# Minibinder design against a Sphingomonadales MaoC family dehydratase

The target is a MaoC family dehydratase N-terminal domain-containing protein from Sphingomonadales, and the sequence used may cover just one domain of it.

Target sequence: MSEADRLDSYIGHRFVPVTAMVEAGRLRFFHKAIGETNPALTKPDEQGRLPIPPTYLFCLEMLDAENPFAFTEELGVPIETILHAEQSFTYRHPVKSGDRLDFLARLENVAHKKGGALTFLTQRVDVTNQNGVEVAEIERTLVIRNGA

The site combines the edge of a β-sheet with a neighbouring, largely hydrophobic surface of helices and loops. The binder was a 63-residue miniprotein.

Starting design: MKRITIPIIEKSEEELLEKLKKDGTEVAVELYKELKENGFSSEKVKFIIMSFIFEKIAKEKYS

Structure prediction before any mutation:
């Protein structure tokens, strides 16, 4: 079985879900670690809740995961074959301290380019809060160089 | 609908630490040292450092 055929067989694969809490204490520490001082981000709102920084979902998903390498390990993709990777966050609703988030990732697409020399993987993550509301979507794109 | 796009470049822990020392805060570098001294895996430490770097990139790109 070619590497291309093997990866195609994973289209639709659902990765191990991750559940994480948005904790105010972790957010305050994160602010200090990145030097964030903007009151719009560092001051609680009228309900005492802190908003998350724009890329904070990465921190939650990776640190709270049982296996933060699930994406590459479940697909059997060696890290050294990755030429480029990108991650996009689309927010549909505010995310604030006190929220519980579920990260539901799936392999959405596999595309072969340059006569099969390159493979493009698209992972899509639906992020749902404690009320069942889809608050964000994450798209991860990897470009992989296939062996000769 | 707001979309934030960040490139992810998988680098060695040492390369990420050098970038953190250059672009990060004293707090972030001290956290790295504490995590290593307390036996956190290199993979977990890498993801923590990456999360700080991603936020810096987003701030430069979208501020």
């Amino acid at each position: 079985m070619s590497e291309a055929d093997r990866l195609d067989s994973y289209i639709g694969h659902r990765f191990v879900p991750v559940t994480a809490m948005v904790e105010a204490g972790r957010l305050r520490f994160f602010h200090k670690a990145i030097g964030e001082t903007n009151p719009a981000l560092t001051k609680p709102d009228e309900q005492g809740r802190l908003p998350i920084p724009p890329t904070y979902l990465f921190c939650l998903e990776m640190l709270d995961a049982e296996n933060p390498f699930a994406f590459t390990e479940e697909l059997g993709v060696p890290i050294e074959t990755i030429l480029h990777a990108e991650q996009s966050f689309t927010y549909r609703h505010p995310v604030k301290s006190g929220d519980r988030l579920d990260f539901l990732a799936r392999l959405e697409n596999v595309a072969h380019k340059k006569g099969g020399a390159l493979t493009f993987l698209t992972q899509r993550v639906d992020v749902t809060n404690q009320n069942g509301v889809e608050v964000a979507e994450i798209e991860r794109t990897l470009v992989i160089r296939n062996g000769a | 609908m707001k979309r934030i796009t960040i490139p992810i470049i998988e680098k060695s822990e040492e390369e990420l630490l050098e970038k953190l020392k250059k672009d990060g805060t004293e707090v972030a570098v001290e956290l790295y040292k504490e995590l290593k001294e307390n036996g956190f895996s290199s993979e977990k430490v890498k993801f923590i450092i990456m999360s700080f770097i991603f936020e810096k990139i987003a701030k430069e790109k979208y501020s």

In the starting model, the binder's N-terminal strand and flanking loops paired with target A85 to Y91. Its third helix lay across target F30, I34, F58, L63 and F69, while its second helix and the preceding loop met target F29, K32 and A33. All structures and changes in binding described here came from computation, not experiment. Each design was made from the current lead and compared with it.

## The surface around target A33

The first design combined E10P, in a binder loop, with F52H in the third helix, and was a far poorer predicted binder. E10 had only grazed target I79, whereas F52 had packed against target F30, A33 and I34. The new design could not be placed on the target with confidence. A polar histidine may suit that hydrophobic patch badly, but the proline could also have contributed.

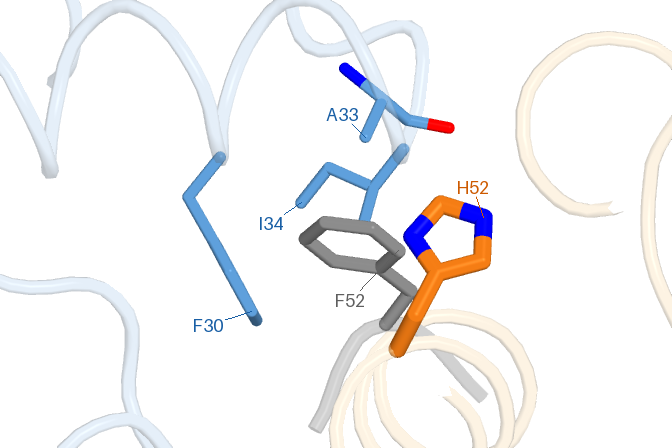
F52H beside target F30, A33 and I34, with the old side chain in gray, the new one in orange and target residues in blue. Only one of the repeated predictions is pictured each time, with dashes for its possible hydrogen bonds; the text follows the consensus of the predictions, so the two can differ.

V27T, in the second helix, left predicted affinity about the same. Threonine is close to valine in size and shape, and it kept the packing against target F29, K32 and A33. The starting design remained the current lead.

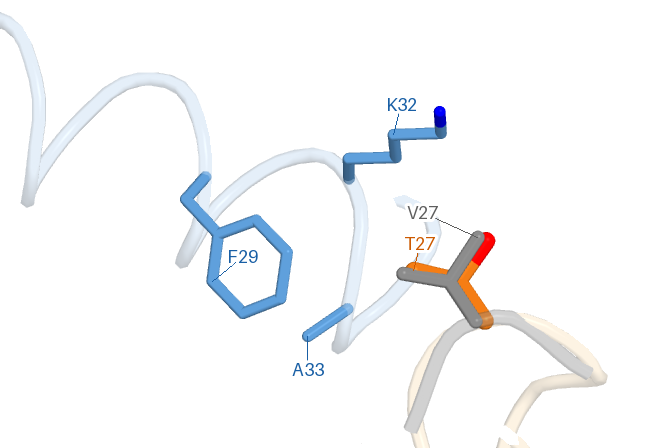
V27T with target F29, K32 and A33.

F52G caused a large predicted loss. Glycine removed the ring that had covered target F30, A33 and I34, and no reliable binding pose emerged. This single replacement showed that position 52 mattered, probably through its packing, although glycine also tends to weaken a helix.

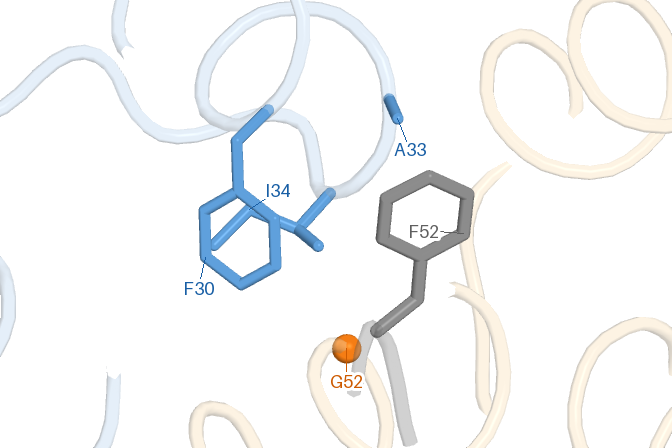
F52G and target F30, A33 and I34.

## The third helix and its surroundings

K44Y and F47W, made together in the third helix, gave a better predicted binder. K44 had hydrogen-bonded to the backbone of target L63; the tyrosine instead packed on target P68 and F69. W47 kept the contacts with target F58, M62 and F69, gave up P68, and reached F71 and H84. The larger aromatic surfaces plausibly covered this nonpolar region more fully, though the credit could not be divided between them. This design became the current lead.

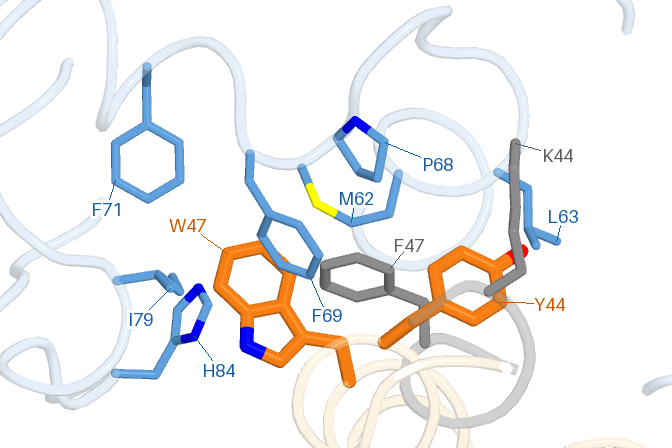
K44Y and F47W among target M62, L63, P68, F69, F71, I79 and H84.

With F52W, predicted affinity decreased. Tryptophan still lay on target F30, A33 and I34, but binder V27 lost its packing on target F29 and A33. The bigger ring may have crowded the neighbouring second helix away from the target.

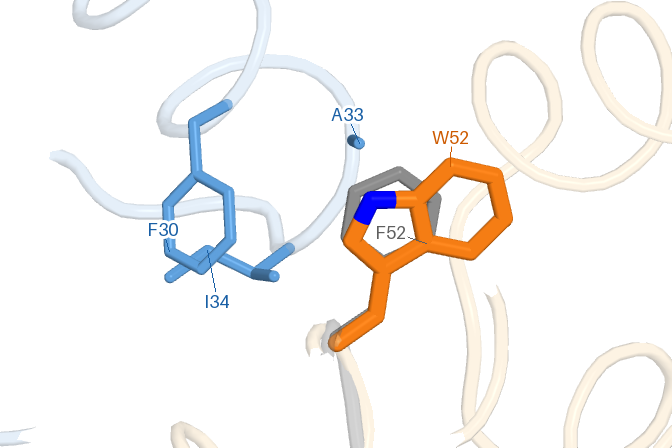
F52W against target F30, A33 and I34.

V27T, tried again on the current lead, made no appreciable predicted difference. Threonine once more met target F29, K32 and A33, suggesting that this position tolerated a hydroxyl without profiting from it. Valine was kept.

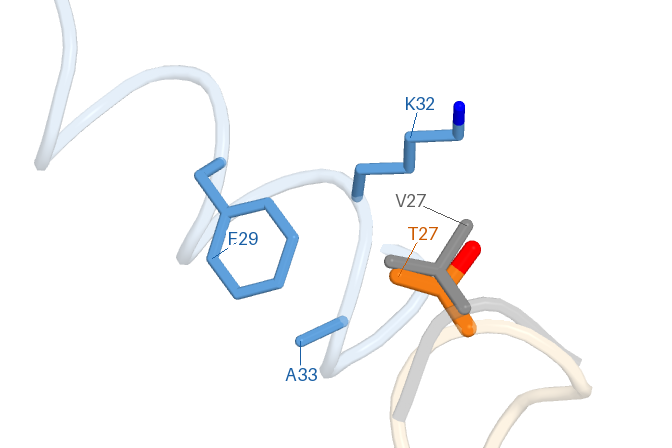
V27T next to target F29, K32 and A33.

Y44N produced a far poorer predicted binder. The short, polar asparagine made no lasting contact where tyrosine had packed on target P68 and F69. Binder E43 also lost target I79, and binder W47 lost target F71. The tyrosine therefore seemed to support its neighbours as well as making contacts of its own.

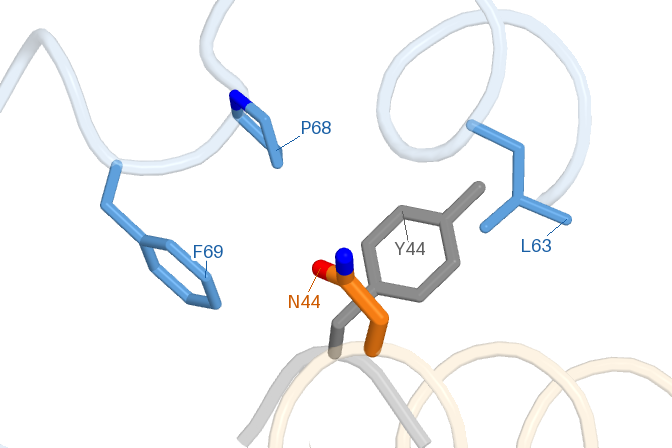
Y44N near target L63, P68 and F69.

Farther along the third helix, E55S led to a predicted loss. The glutamate had packed on target F30, I34 and P53 and hydrogen-bonded to both the side chain and backbone of target T55. Serine kept only the packing on F30 and I34, and binder K56 lost its hydrogen bond to the target I34 backbone. Serine was presumably too short to reach the glutamate's polar partners.

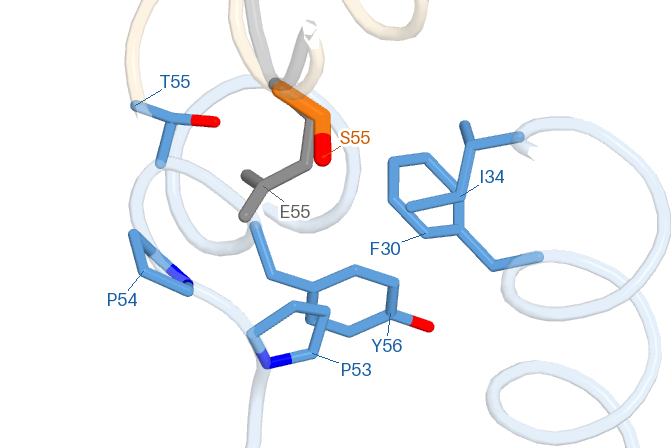
E55S with target F30, I34, P53, P54, T55 and Y56.

Predicted affinity increased with I48Y. Isoleucine had simply packed on target L63, while tyrosine kept that contact and added a hydrogen bond to target R26. Binder Y44 also gained a hydrogen bond to the target L63 backbone, although binder T25 lost contacts with target K32 and A33. A ring tipped with a hydroxyl appeared to suit a spot offering both nonpolar surface and a polar partner. Y48 was carried forward in the current lead.

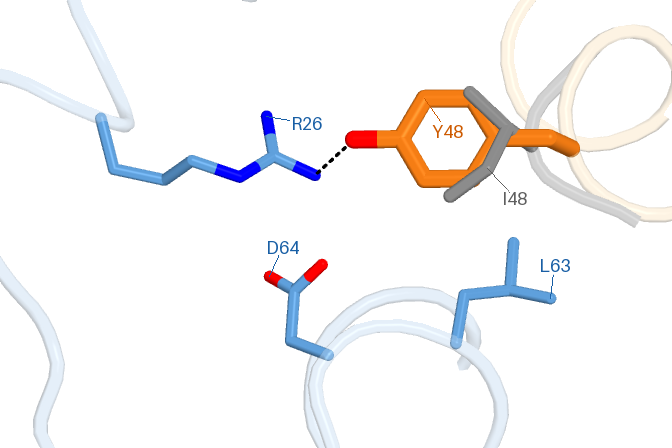
I48Y beside target R26, L63 and D64.

The charge reversal E43K made a poorer predicted binder. E43 had packed on target F69, I79 and E80, close to the like charge of E80, so lysine might have seemed a natural fit. It kept F69 and I79 and hydrogen-bonded to the target I82 backbone, but formed no salt bridge with E80. Meanwhile, binder W47 lost its packing on target I79 and I82, which may have outweighed any relief of repulsion.

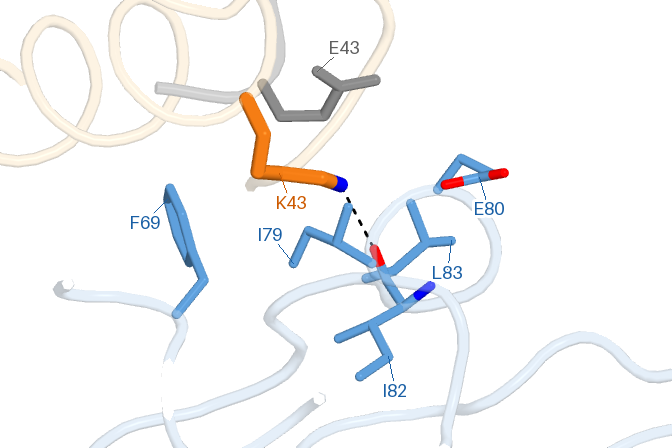
E43K among target F69, I79, E80, I82 and L83.

## The binder's loop and strand

G24T, in the loop before the second helix, brought a predicted gain. Glycine had made no consistent contact, and threonine only brushed target A33 and I34. The clearer change was next door, where binder T25 formed hydrogen bonds to the backbone of target K32 and A33. Replacing a flexible glycine may have settled the loop in a shape suited to those bonds. This design took over as the current lead.

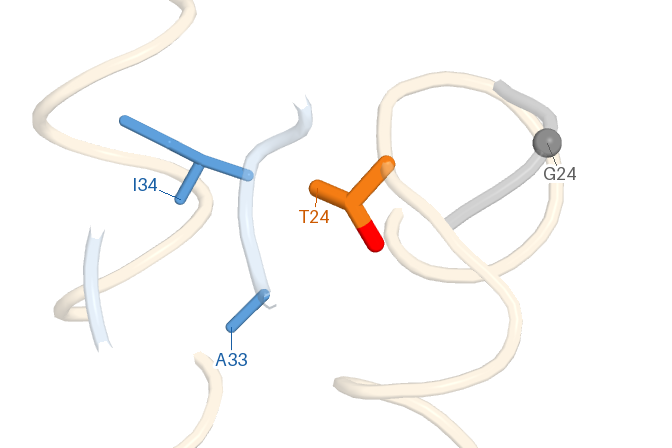
G24T near target A33 and I34, with the old binder laid onto the new pose.

In the binder's strand, I6V was essentially neutral for predicted affinity. The smaller valine lost the packing on target T55 but preserved the backbone hydrogen bond with target Q87. Strand pairing seemed to matter more here than the extra carbon, and the current lead kept isoleucine.

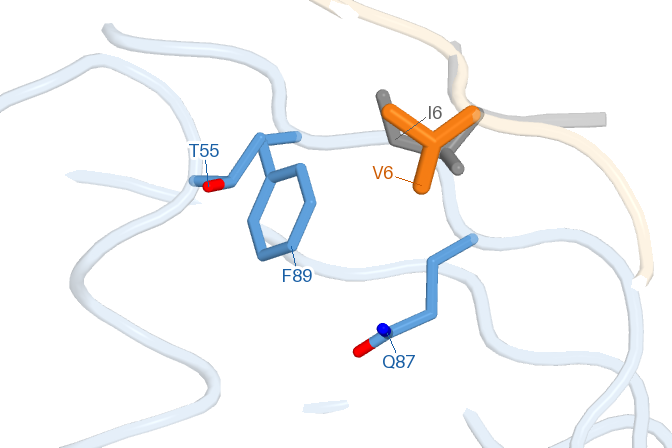
I6V with target T55, Q87 and F89.

T25D in the loop, paired with L31Q in the second helix, gave neither a clear predicted gain nor a loss. Aspartate lacked threonine's side-chain hydrogen bonds to the backbone of target K32 and A33, but packed on both residues and kept the backbone-to-backbone bond with A33. Glutamine lay against target F29, as leucine had. The polar pair was tolerated but not adopted.

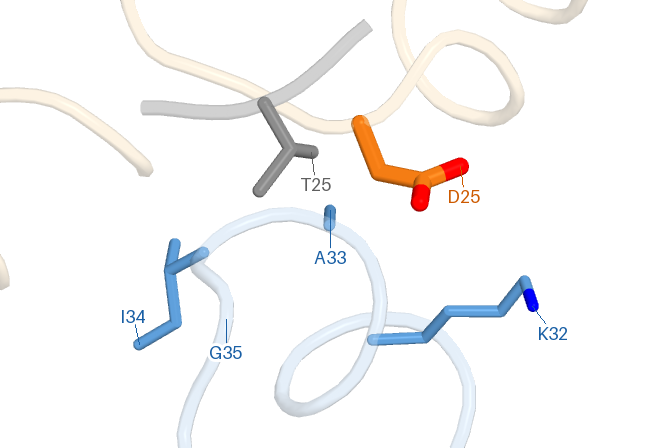
T25D alongside target K32, A33, I34 and G35.

## The helical face from target F30 to I79

Predicted affinity decreased sharply with F54P in the third helix. Phenylalanine had packed on target T55, F58 and H84, and proline retained only T55. Binder V27 and Y48 lost contacts too. Proline cannot donate a helical backbone hydrogen bond, so a distorted helix would account for these distant effects.

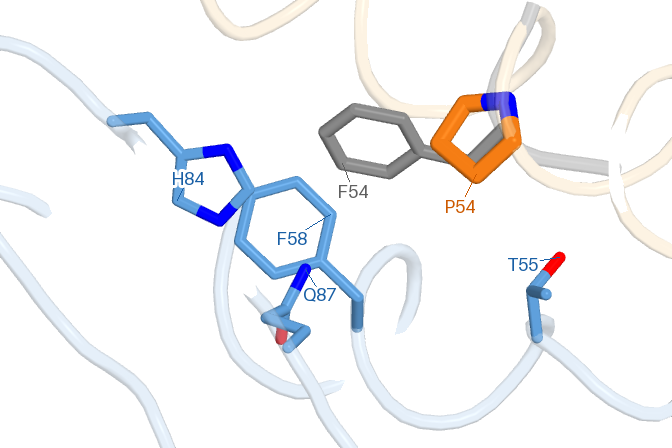
F54P with target T55, F58, H84 and Q87.

Combining T25A in the loop with E43S in the third helix resulted in a large predicted loss. Alanine kept only the backbone-to-backbone bond with target A33, losing threonine's other hydrogen bonds and packing. Serine still touched target I79, but no longer F69 or E80. Either shortening could have been responsible, although the earlier D25 design suggested that threonine's hydroxyl was not itself essential.

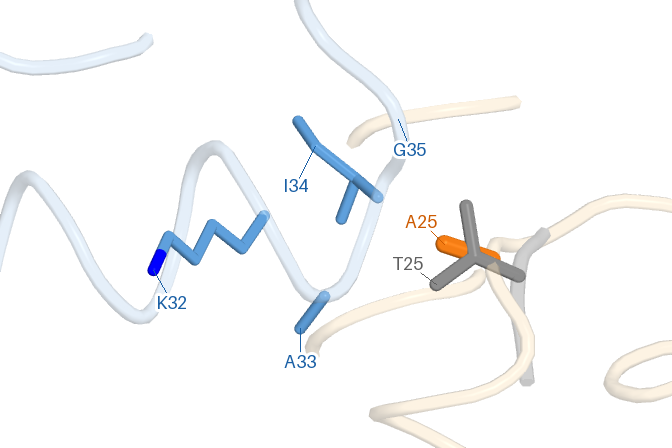
T25A beside target K32, A33, I34 and G35.

The design carrying F52R was a much poorer predicted binder. With arginine replacing the ring on target F30, A33 and I34, the model gave no dependable pose. Burying a charge on that nonpolar patch was probably costly. Together with the histidine, glycine and tryptophan designs, this pointed to a need for hydrophobic bulk of about phenylalanine's size.

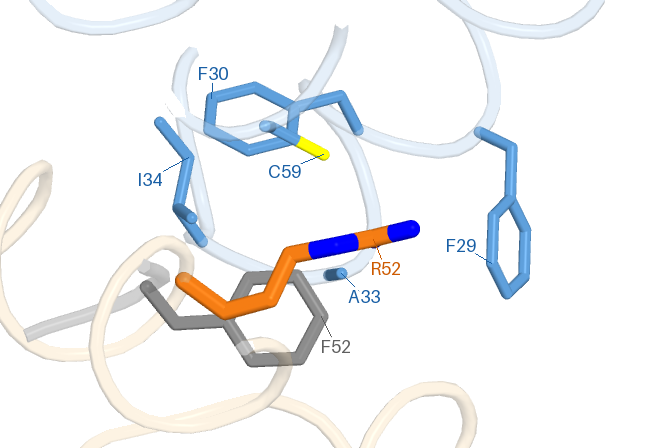
F52R and target F29, F30, A33, I34 and C59.

F54L left predicted affinity roughly where it was. Leucine packed on target T55 and F58 but gave up H84. Unlike proline, it is a good helix former, so this position appeared to need a helix-compatible hydrophobic residue, not necessarily an aromatic one. F54 stayed in the current lead.

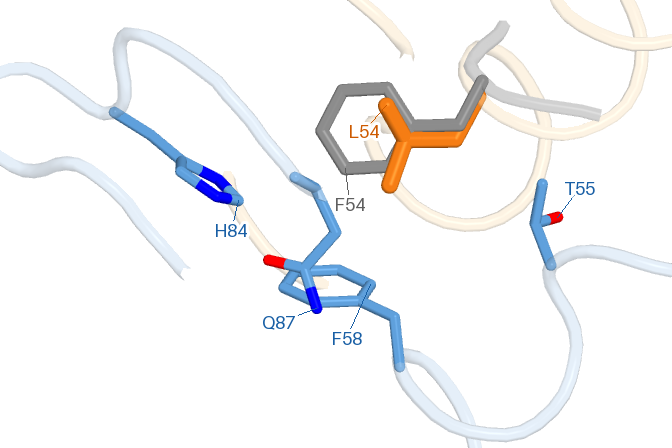
F54L against target T55, F58, H84 and Q87.

With E55W, predicted affinity decreased greatly. Tryptophan hydrogen-bonded to target E36 and packed on target L41, P53 and P54, but abandoned target F30 and I34 and lost the glutamate's side-chain hydrogen bonds to target T55. Binder V27, E43 and Y48 also shed contacts. As with serine, losing those hydrogen bonds was a likely cause, and the bulky ring may also have shifted the binder.

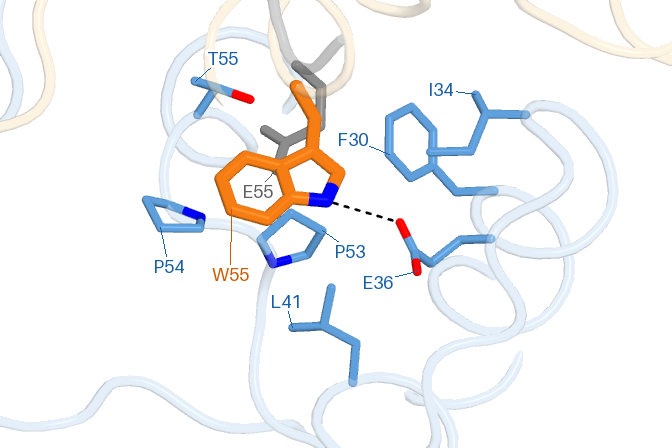
E55W among target F30, I34, E36, L41, P53, P54 and T55.

## The complete interface

The best design overall carried G24T, K44Y, F47W and I48Y. It was a far better predicted binder than the starting design, and its interface was modelled with confidence.

Final design: MKRITIPIIEKSEEELLEKLKKDTTEVAVELYKELKENGFSSEYVKWYIMSFIFEKIAKEKYS

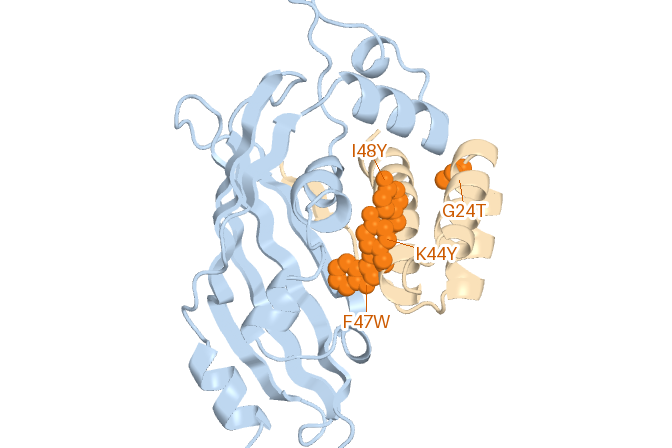
The whole final complex, with the target in pale blue, the binder in pale orange and the side chains that differ from the start as orange spheres.

The predictions favored a binder that paired a strand with the target's sheet edge at A85, Q87, F89 and Y91 and laid an unbroken helix across the adjacent hydrophobic face. On that helix, they favored phenylalanine at binder position 52, against target F30, A33 and I34, and glutamate at 55, hydrogen-bonding to target T55. Binder Y44 and W47 together covered the region around target P68 and F69, and Y48 linked target L63 with R26. Position 54 accepted phenylalanine or leucine.

In the binder's loop, threonine was preferred to glycine at 24, apparently helping T25 engage the backbone of target K32 and A33. Modest changes at binder positions 6 and 27 were tolerated. The predictions argued against small, charged or oversized residues at 52, serine or tryptophan at 55, asparagine at 44, proline at 54, lysine at 43, and shortening 25 and 43 together.